Engineer: A methionine sits between an asparagine and an aspartate in a loop of our target, an AraC effector-binding domain-containing protein. That loop is part of the site facing an antibody Fv.

The target is: MPRISDIAIIEVPEQATAVIKTTTRVQDLPLLIGQSYSAIAAYLKKHDAWMTDIPFAAYHNMDMQNLQVEIGFPVAKALPAHETIQAGSIPAGKIAFCMYLGPYQQVEPVYKEMMRWIEDNGYAIAGPAYEYYYNGPGFPEEQFLTRIVFPVQKK

The starting Fv is: VH: QVQLVQSGAEVKKPGASVKVSCKASGYSFNRASMNWVRQAPRQGLEWMGMIDLVTGNARYAQKFKDRVTMTRDTSTSTVYMELSSLRSEDTAVYYCARIILYAMSPGRSEYWGQGTLVTVSS VL: DIVMTQTPLSLSVTPGQPASISCRSSESLDHDDGVTLLYWYLHKPGQPPQLLIYLVSNRYSGVPDRFSGSGSGTDFTLKISRVEAEDVGVYYCMQLHSKDPTFGGGTKVEIK

Folding the sequences together gives this model.
């Protein structure tokens, strides 16, 4: 039961974010994400700001020993920089997305299906993969719910 | 299904260069890294380097860093590995590969090209 | 670079009998919060290398359950519970713990 939704394309507006952009080894990613979300959550509270969607990680390259990641929260508007936290955005345009239920280490078949579906439907991937995490540690791994998003453009 | 199809065998003289191509078909080209691995006769597998297909940035094994260049052409879904100043010990089968990395990363399917024999002889 | 040392260099195995291949790294591949990036490949003549085991102990898709991997720290083992004719080839361990992956020297498995 890896993919639990249809793959769909929608048009989205530009989305302001509060983010940490950094480089990591893939094996260090769980700790980095946890620390980053804690830091950004505290920062938002201090600025009386609210997340407008669940937290995400975006993957900007594929060198897993120098992985360029963007970790953050969607927000209503740009906020001032603070230490490693900075204003970011998710570009407007078309996205392909679906829902995955299961352990993070078993997500590959969904990515394979999505990339095949995007190509078969006449689109090209136009940006980094975004993973939005509805839940995480504290739940059984088989109950982790993840929204997987690719920016796309018509070929 | 993803396939990696490499260019044909080459015979080269010492001091020359060779450029091996690796053409991807299917759905994986833009969202992967591509590794190059070789095996010389009666020797083991040896990693030469990788290119990040998203950024075009390459990273090379210390042994090869002064003689190897890896590039990509996104319009043709092709990766290239060029090895210069060839020596007889560079005689090997050269493979392109998309190597799996697990846990919290996209693109964990593993694919290997069929290999390209490069023979360096006087 | 992390040096990966395999033993034995070769095995001659009666069909149906078990085989065990050891791989030792020059430094620990352990990680506090993560997985151990240790892999096993089979390289048959005339074919590209085939992934068997990823992350120490996970069988890759389509790999028979007679293959198993184990280990931690610097010591890792690939076991074949019953060697079959199609298992002939050279087995390699590989690490991705450091920035530059390295392979072991290989273990040739033959049927006697």
């Amino acid at each position: 039961m890896p993919r639990i939704s249809d793959i769909a394309i929608i048009e989205v507006p530009e989305q302001a974010t509060a983010v940490i952009k950094t480089t990591t080894r893939v094996q260090d990613l769980p700790l980095l994400i946890g620390q980053s979300y804690s830091a950004i959550a505290a920062y938002l509270k201090k600025h009386d700001a609210w997340m407008t969607d669940i937290p995400f990680a975006a993957y900007h390259n594929m060198d897993m020993q120098n992985l360029q990641v963007e970790i953050g929260f969607p927000v209503a508007k740009a906020l001032p920089a603070h230490e490693t936290i900075q204003a970011g955005s998710i570009p407007a345009g078309k996205i392909a997305f679906c829902m995955y239920l299961g352990p993070y280490q078993q997500v590959e078949p969904v990515y394979k299906e999505m990339m095949r579906w995007i190509e078969d439907n006449g689109y090209a991937i136009a940006g980094p993969a975004y993973e939005y995490y509805y839940n995480g540690p504290g739940f059984p791994e088989e109950q982790f719910l993840t929204r997987i998003v690719f920016p796309v453009q018509k070929k | 299904q993803v396939q990696l199809v490499q260019s044909g065998a080459e015979v080269k003289k010492p001091g020359a260069s060779v450029k091996v191509s690796c053409k991807a078909s299917g759905y994986s080209f833009n969202r992967a890294s591509m590794n190059w691995v070789r095996q010389a006769p009666r020797q083991g597998l040896e990693w030469m380097g990788m290119i990040d297909l998203v950024t075009g940035n390459a990273r090379y094994a210390q042994k090869f860093k002064d003689r190897v260049t890896m590039t990509r052409d996104t319009s043709t879904s092709t990766v290239y590995m060029e090895l210069s100043s060839l020596r007889s010990e560079d005689t090997a089968v050269y493979y392109c590969a998309r190597i799996i990395l697990y846990a919290m990363s996209p693109g964990r399917s593993e694919y290997w090209g069929q290999g390209t024999l490069v023979t360096v002889s006087s | 670079d992390i040096v990966m040392t395999q033993t034995p260099l070769s095995l001659s195995v009666t069909p149906g009998q078990p085989a065990s291949i050891s791989c030792r790294s020059s430094e620990s591949l352990d990680h506090d919060d993560g997985v151990t990036l240790l892999y096993w490949y089979l390289h048959k003549p005339g074919q590209p290398p085939q992934l068997l085991i990823y992350l120490v102990s996970n069988r890759y898709s389509g790999v028979p359950d007679r293959f198993s991997g184990s280990g931690s720290g610097t010591d890792f083992t690939l076991k074949i519970s019953r060697v079959e004719a199609e298992d002939v080839g050279v087995y390699y361990c590989m690490q991705l713990h450091s920035k530059d992956p390295t392979f072991g020297g290989g273990t040739k498995v033959e049927i006697k």

How should I read the comparisons?

Analyst: Every structure and outcome here is computed, and none is measured at the bench. Numbering runs sequentially along each chain, without an antibody scheme. Each mutant is built on and compared with the current lead, initially the starting Fv.

Engineer: What happens with heavy-chain Y27Q, R59Q and P106Y, one in each heavy-chain CDR?

Analyst: The mutant is predicted to bind far more weakly. In the lead, heavy-chain Y27 rests against the target's helical M115, R116 and E119, R59 forms a salt bridge with target D63, and P106 has no consistent partner. Losing the ring and the charge may hurt, but the mutant cannot be placed reliably, so its contacts are unknown.

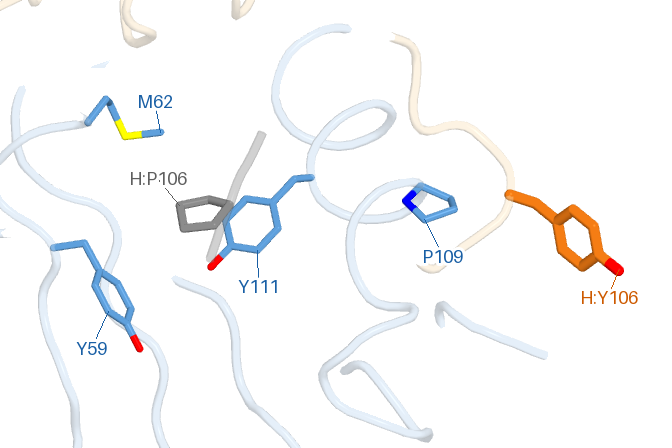
Heavy-chain P106Y is overlaid on the lead's pose near target Y59, M62, P109 and Y111, with the old side chain gray, the new one orange and target residues blue. These views use one predicted model apiece and draw its polar contacts as dashes; the description keeps to bonds found in a majority of the models.

Engineer: And heavy-chain A32Y with T55S?

Analyst: It scores far below the current lead. Heavy-chain A32 grazes target M62, while T55 lies against target N61. Tyrosine could crowd that loop and serine gives up a methyl group, though no dependable pose emerges to test either idea.

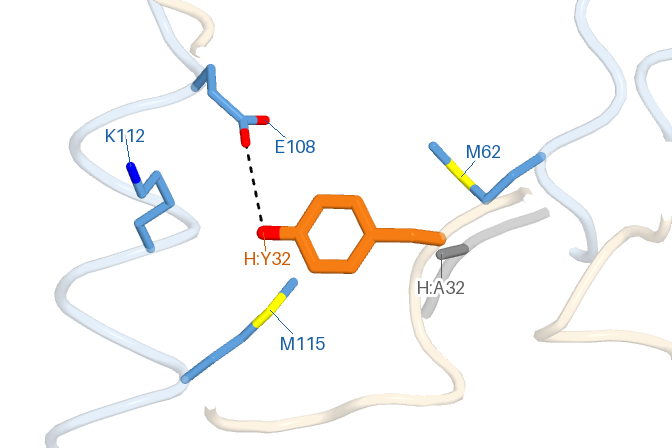
Heavy-chain A32Y appears with target M62, E108, K112 and M115.

Engineer: How about heavy-chain R59Y, A103L and S109H?

Analyst: That is a much poorer predicted binder, with no settled placement. Tyrosine cannot reproduce arginine's charge pairing with target D63. The other mutations enlarge CDR-H3 residues that only brush target Q105 and E108, so crowding is also possible.

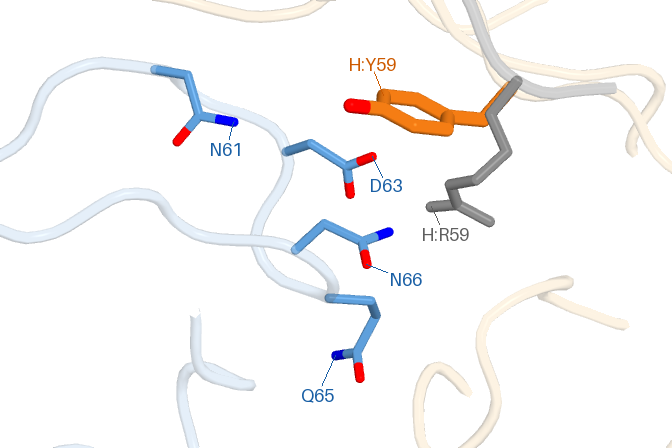
Heavy-chain R59Y is overlaid on the lead's pose beside target N61, D63, Q65 and N66.

Engineer: What do two glycines do, heavy-chain A32G and P106G?

Analyst: Predicted binding is far worse, and the pose becomes uncertain. Neither original residue makes much contact, so the contacts don't explain this. Added flexibility may matter, particularly where proline restrains the CDR-H3 backbone.

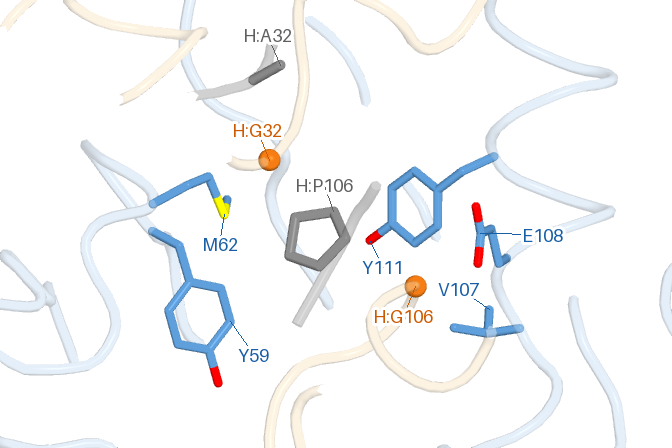
Heavy-chain P106G and A32G are shown with target Y59, M62, V107, E108 and Y111.

Engineer: What about heavy-chain M50R and P106R with light-chain L96Y?

Analyst: This mutant scores far below the lead. Heavy-chain M50 originally lies against target D63, and the light-chain L96 backbone hydrogen-bonds to target Q65. The larger replacements might disturb the fit around that loop, but their positions are unresolved.

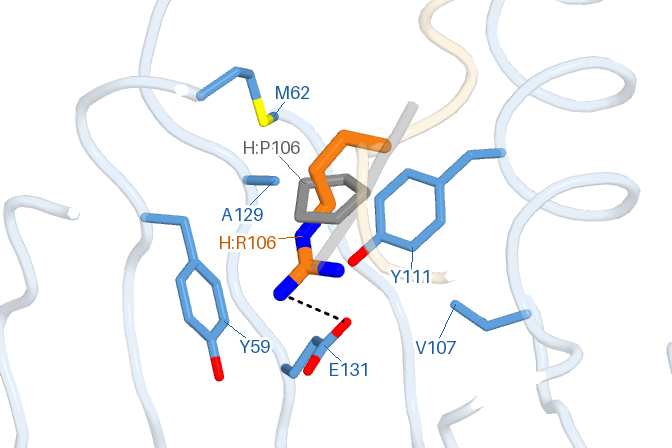
Heavy-chain P106R appears among target Y59, M62, V107, Y111, A129 and E131.

Engineer: And heavy-chain Y27M with light-chain S98T and K99D?

Analyst: It is expected to bind much more weakly. In the lead's CDR-L3, S98 skims target Q65 and K99 hydrogen-bonds to target N66. Aspartate reverses the charge near a loop carrying target D63, which could be unfavorable, and methionine removes the ring lying on the target helix. With no trustworthy pose, the cause stays open.

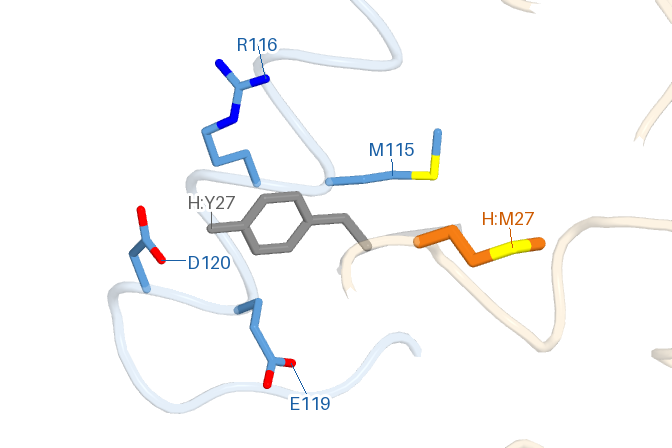
Heavy-chain Y27M is overlaid on the lead's pose by target M115, R116, E119 and D120.

Engineer: How does heavy-chain S33M with light-chain S98H fare?

Analyst: It is predicted to bind far worse. The serines make only glancing contact with target M62 and Q65, respectively. Their small size may leave room for the target loop, although the mutant's structure is too uncertain to show a clash.

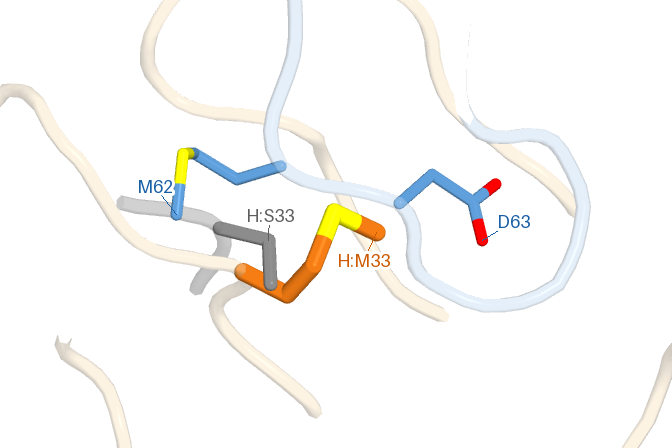
Heavy-chain S33M is drawn with target M62 and D63.

Engineer: Suppose we take heavy-chain R59N and A103G with light-chain K99P?

Analyst: That gives a far poorer predicted binder, lacking a clear pose. It removes both the arginine paired with target D63 and the lysine bonded to target N66. Glycine and proline could also reshape the two CDR3 loops.

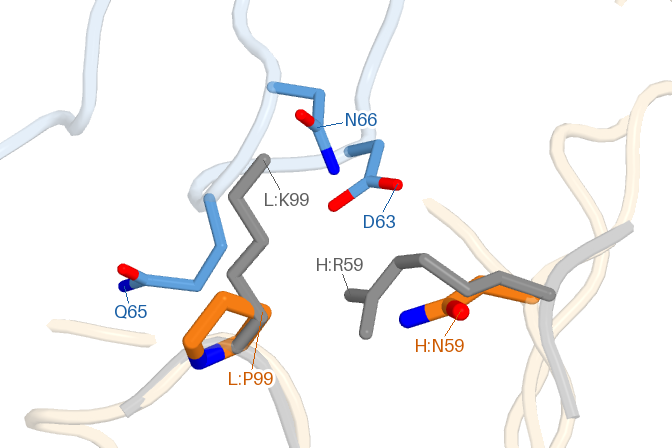
Heavy-chain R59N and light-chain K99P are overlaid on the lead's pose near target D63, Q65 and N66.

Engineer: What of three aromatics, heavy-chain A32Y with light-chain L37Y and L96F?

Analyst: Together they score far below the current lead. Light-chain L37 lightly touches target Q27 and Q65, L96 bonds to that same Q65 through its backbone, and heavy-chain A32 borders target M62. Rings may be too bulky here, but no reliable new contacts are available.

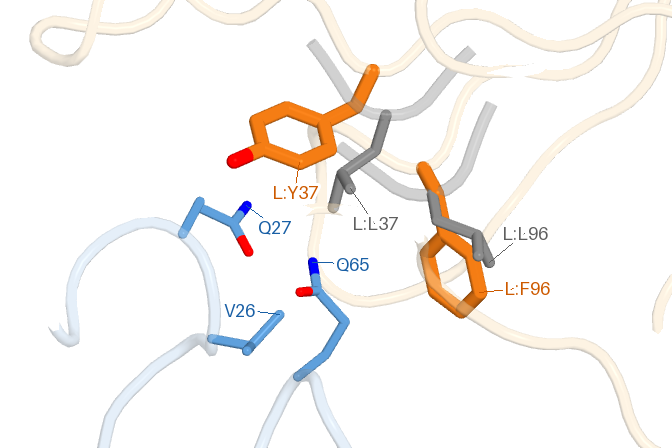
Light-chain L96F and L37Y appear with target V26, Q27 and Q65.

Engineer: And heavy-chain R31N with R108H?

Analyst: The pair is predicted to bind more weakly, though the drop is smaller than the earlier ones. Heavy-chain R31 lies on target M115 and F150, and R108 on target E108. Shorter side chains might not reach those surfaces; the mutant's placement is doubtful.

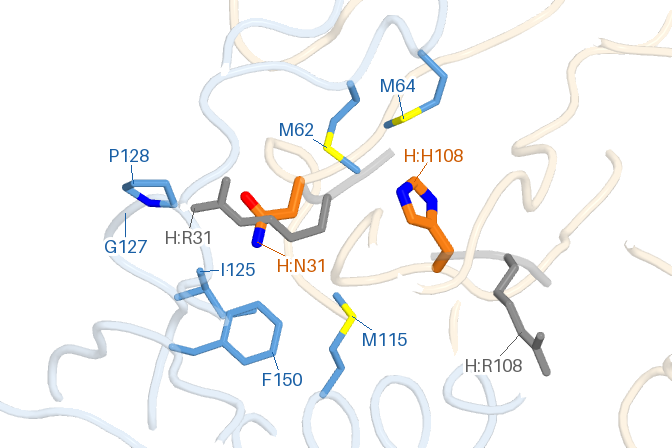
Heavy-chain R31N and R108H are shown with target residues including M62, M115, I125 and F150.

Engineer: How do heavy-chain Y27I and R108Q compare?

Analyst: They score about level with the lead and are not kept. Heavy-chain Q108 still lies against target E108, suggesting that this contact needs no positive charge. Heavy-chain I27 loses the tyrosine's helix contacts, while nearby N30 gains one with target I125, perhaps compensating.

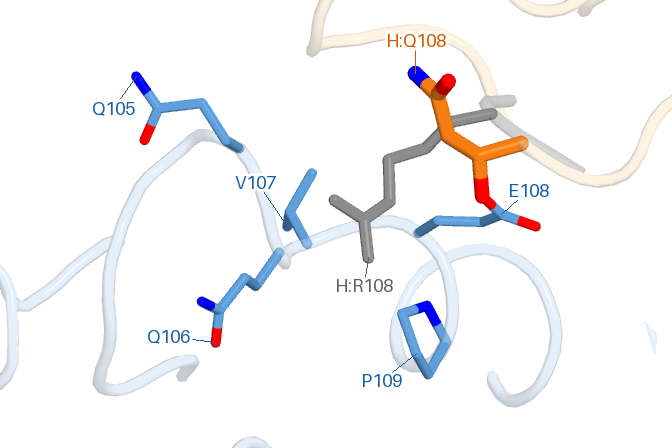
Heavy-chain R108Q is drawn beside target Q105, Q106, V107, E108 and P109.

Engineer: What comes of heavy-chain D52E, R59S and L101I?

Analyst: Binding is predicted to be far weaker, with no convincing pose. Heavy-chain D52 hydrogen-bonds to target N61 and the M62 backbone, geometry that a longer glutamate could upset. Serine also forfeits the salt bridge to target D63, and isoleucine changes the shape facing target M64. Any of these could contribute.

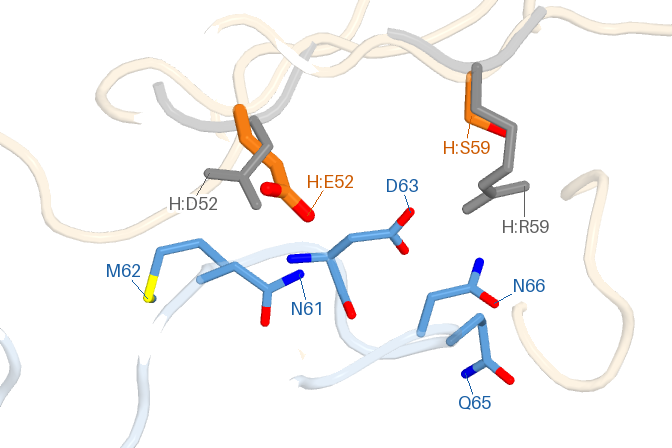
Heavy-chain D52E and R59S are overlaid on the lead's pose with target N61, M62, D63, Q65 and N66.

Engineer: And heavy-chain R59Y and Y111I with light-chain L96Y?

Analyst: This is a much poorer predicted binder, and its orientation is unclear. Heavy-chain Y111 only grazes target K112, so the lost charge opposite target D63 or the added bulk near target Q65 seems a likelier cause.

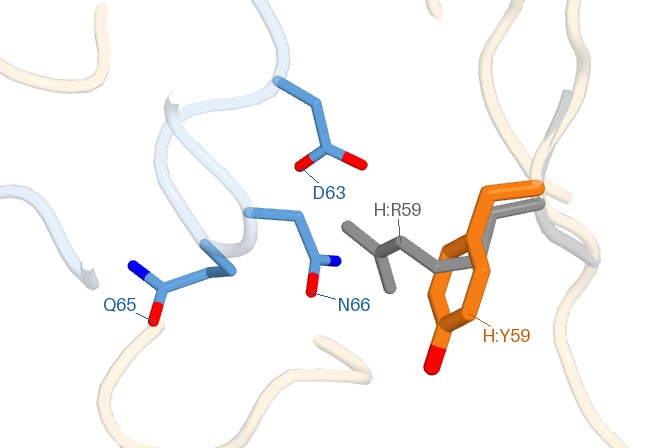
Heavy-chain R59Y is overlaid on the lead's pose next to target D63, Q65 and N66.

Engineer: What about heavy-chain R31Y, A103P and M104R?

Analyst: The mutant is predicted to bind far more tightly and becomes the current lead, carrying all three mutations forward. The pose shifts. Where heavy-chain R31 meets target M115 and F150, tyrosine lies along target I125 through P128 and hydrogen-bonds to the A126 and G127 backbone.

In CDR-H3, A103 merely brushes target Q105, whereas proline sits against target A58, Y59, A129 and E131. Heavy-chain M104 touches target L29 and Y104; arginine keeps the latter, adds target I33 and Y133, and bonds through its backbone to target Y59. Heavy-chain S28, I100 and L101 also gain contacts with target I125, M115 and Y59, respectively. Broader packing on largely hydrophobic and aromatic surface plausibly explains the gain, but no single mutation can be credited.

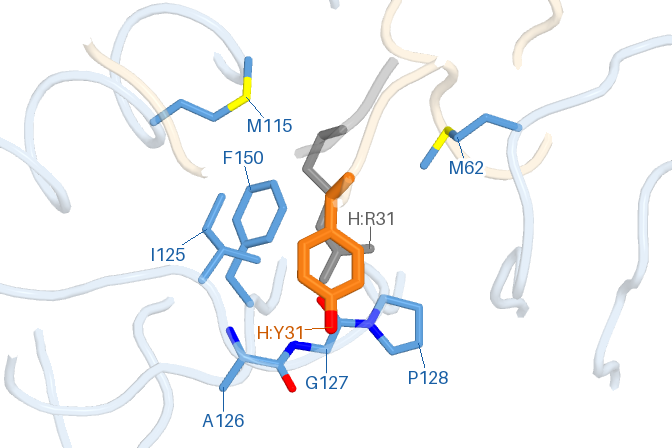
Heavy-chain R31Y appears with target M62, M115, I125, A126, G127, P128 and F150.

Engineer: How does heavy-chain N30T with light-chain S98T do?

Analyst: It is predicted to bind worse, so the lead stands. Neither residue at heavy-chain position 30 holds a consistent contact, and light-chain position 98 still skims target Q65. The pose moves, however: heavy-chain S28 loses target I125, and Y31 loses its packing and hydrogen bond with target A126. New contacts with target E119, V26 and Q105 apparently do not make up for the rearrangement.

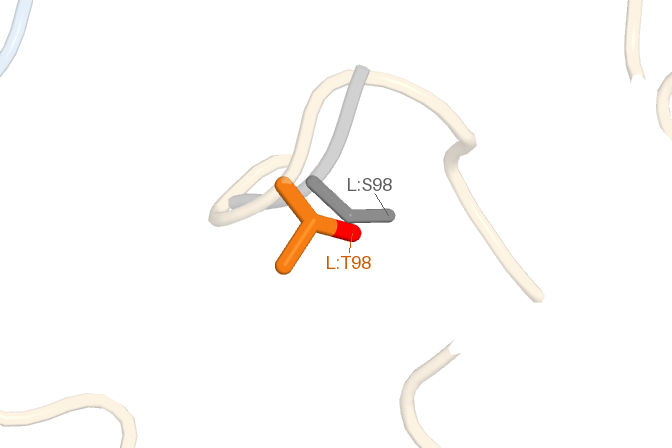
Light-chain S98T is shown with no target residue close enough to draw.

Engineer: And heavy-chain A32G with V54I?

Analyst: This pair scores far above the current lead, and both mutations are kept. In CDR-H2, valine touches only target N61, while the larger isoleucine spans target H60, N61 and M62. Glycine, like alanine, just grazes that methionine. Neighboring heavy-chain Y31 gains target M62, M115 and A129, giving up its bond to A126 and its packing on A126 and G127.

Isoleucine may fill space while glycine lets the tyrosine settle, but their effects are not separated. A32G also appears in the much poorer mutant with P106G, so its value may depend on its surroundings.

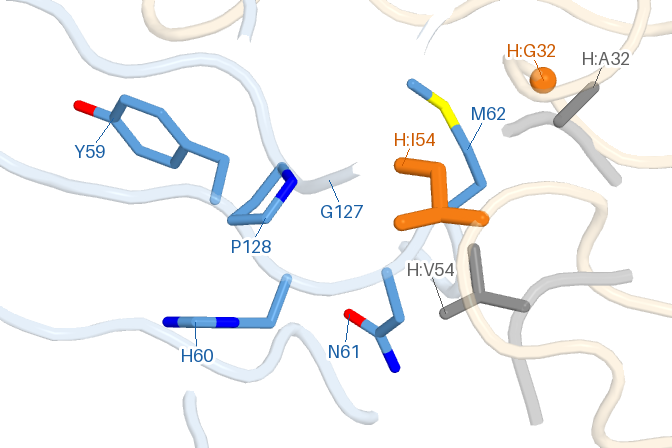
Heavy-chain V54I and A32G are drawn with target Y59, H60, N61, M62, G127 and P128.

Engineer: What happens with light-chain D33Y and V35R?

Analyst: Predicted binding is essentially unchanged, and neither is kept. Tyrosine removes a CDR-L1 negative charge near target D28 but finds no steady partner. Arginine touches target Q27 less than valine does, while light-chain H31 gains a hydrogen bond to target R25. These effects may cancel, or each may matter little.

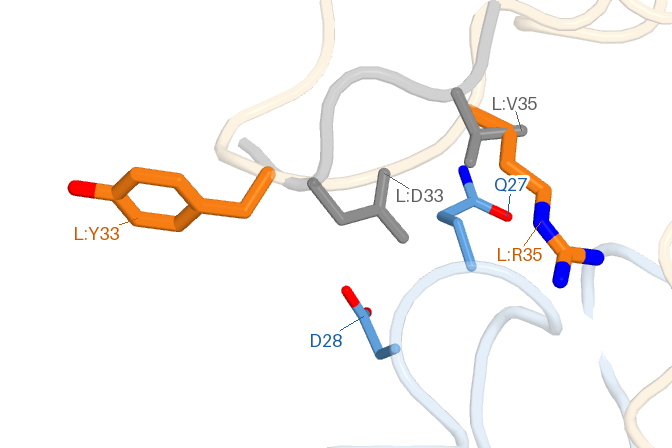
Light-chain D33Y and V35R appear beside target Q27 and D28.

Engineer: Which design comes out best overall?

Analyst: The one with heavy-chain R31Y, A32G, V54I, A103P and M104R. Its interface is modelled with confidence, and it is predicted to bind far better than the starting Fv.

Its sequence is: VH: QVQLVQSGAEVKKPGASVKVSCKASGYSFNYGSMNWVRQAPRQGLEWMGMIDLITGNARYAQKFKDRVTMTRDTSTSTVYMELSSLRSEDTAVYYCARIILYPRSPGRSEYWGQGTLVTVSS VL: DIVMTQTPLSLSVTPGQPASISCRSSESLDHDDGVTLLYWYLHKPGQPPQLLIYLVSNRYSGVPDRFSGSGSGTDFTLKISRVEAEDVGVYYCMQLHSKDPTFGGGTKVEIK

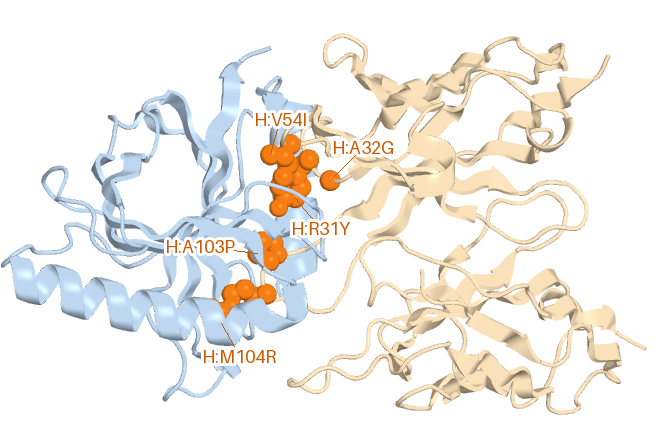
The whole final complex shows the target in pale blue and the binder in pale orange, with side chains that differ from the start as orange spheres.

Engineer: So what does this target want from a binder?

Analyst: The predictions favor close, largely nonpolar packing around target M62, supplied by heavy-chain Y31, I54 and L101. The aromatic ring at position 31 also reaches target Y111, M115, I125 and F150, with a tiny neighbor at heavy-chain position 32. In CDR-H3, they favor a compact proline at 103 against target Y59, Y111 and E131, and a long arginine at 104 against target I33, Y104 and Y133. Those substitutions are supported as groups.

They also favor keeping the polar contacts along the target loop: a short acid at heavy-chain 52 for the M62 backbone, a positive charge at heavy-chain 59 for D63, and the light-chain L96 backbone for Q65. Every mutant replacing heavy-chain R59 scores far below its lead, although each carries other mutations too.

Heavy-chain 27 and 108 and light-chain 33 and 35 appear to tolerate some change. The predictions argue against bulky residues at heavy-chain 32 and 33, aromatic rings at light-chain 96, and replacing heavy-chain P106, again on the evidence of combined mutations.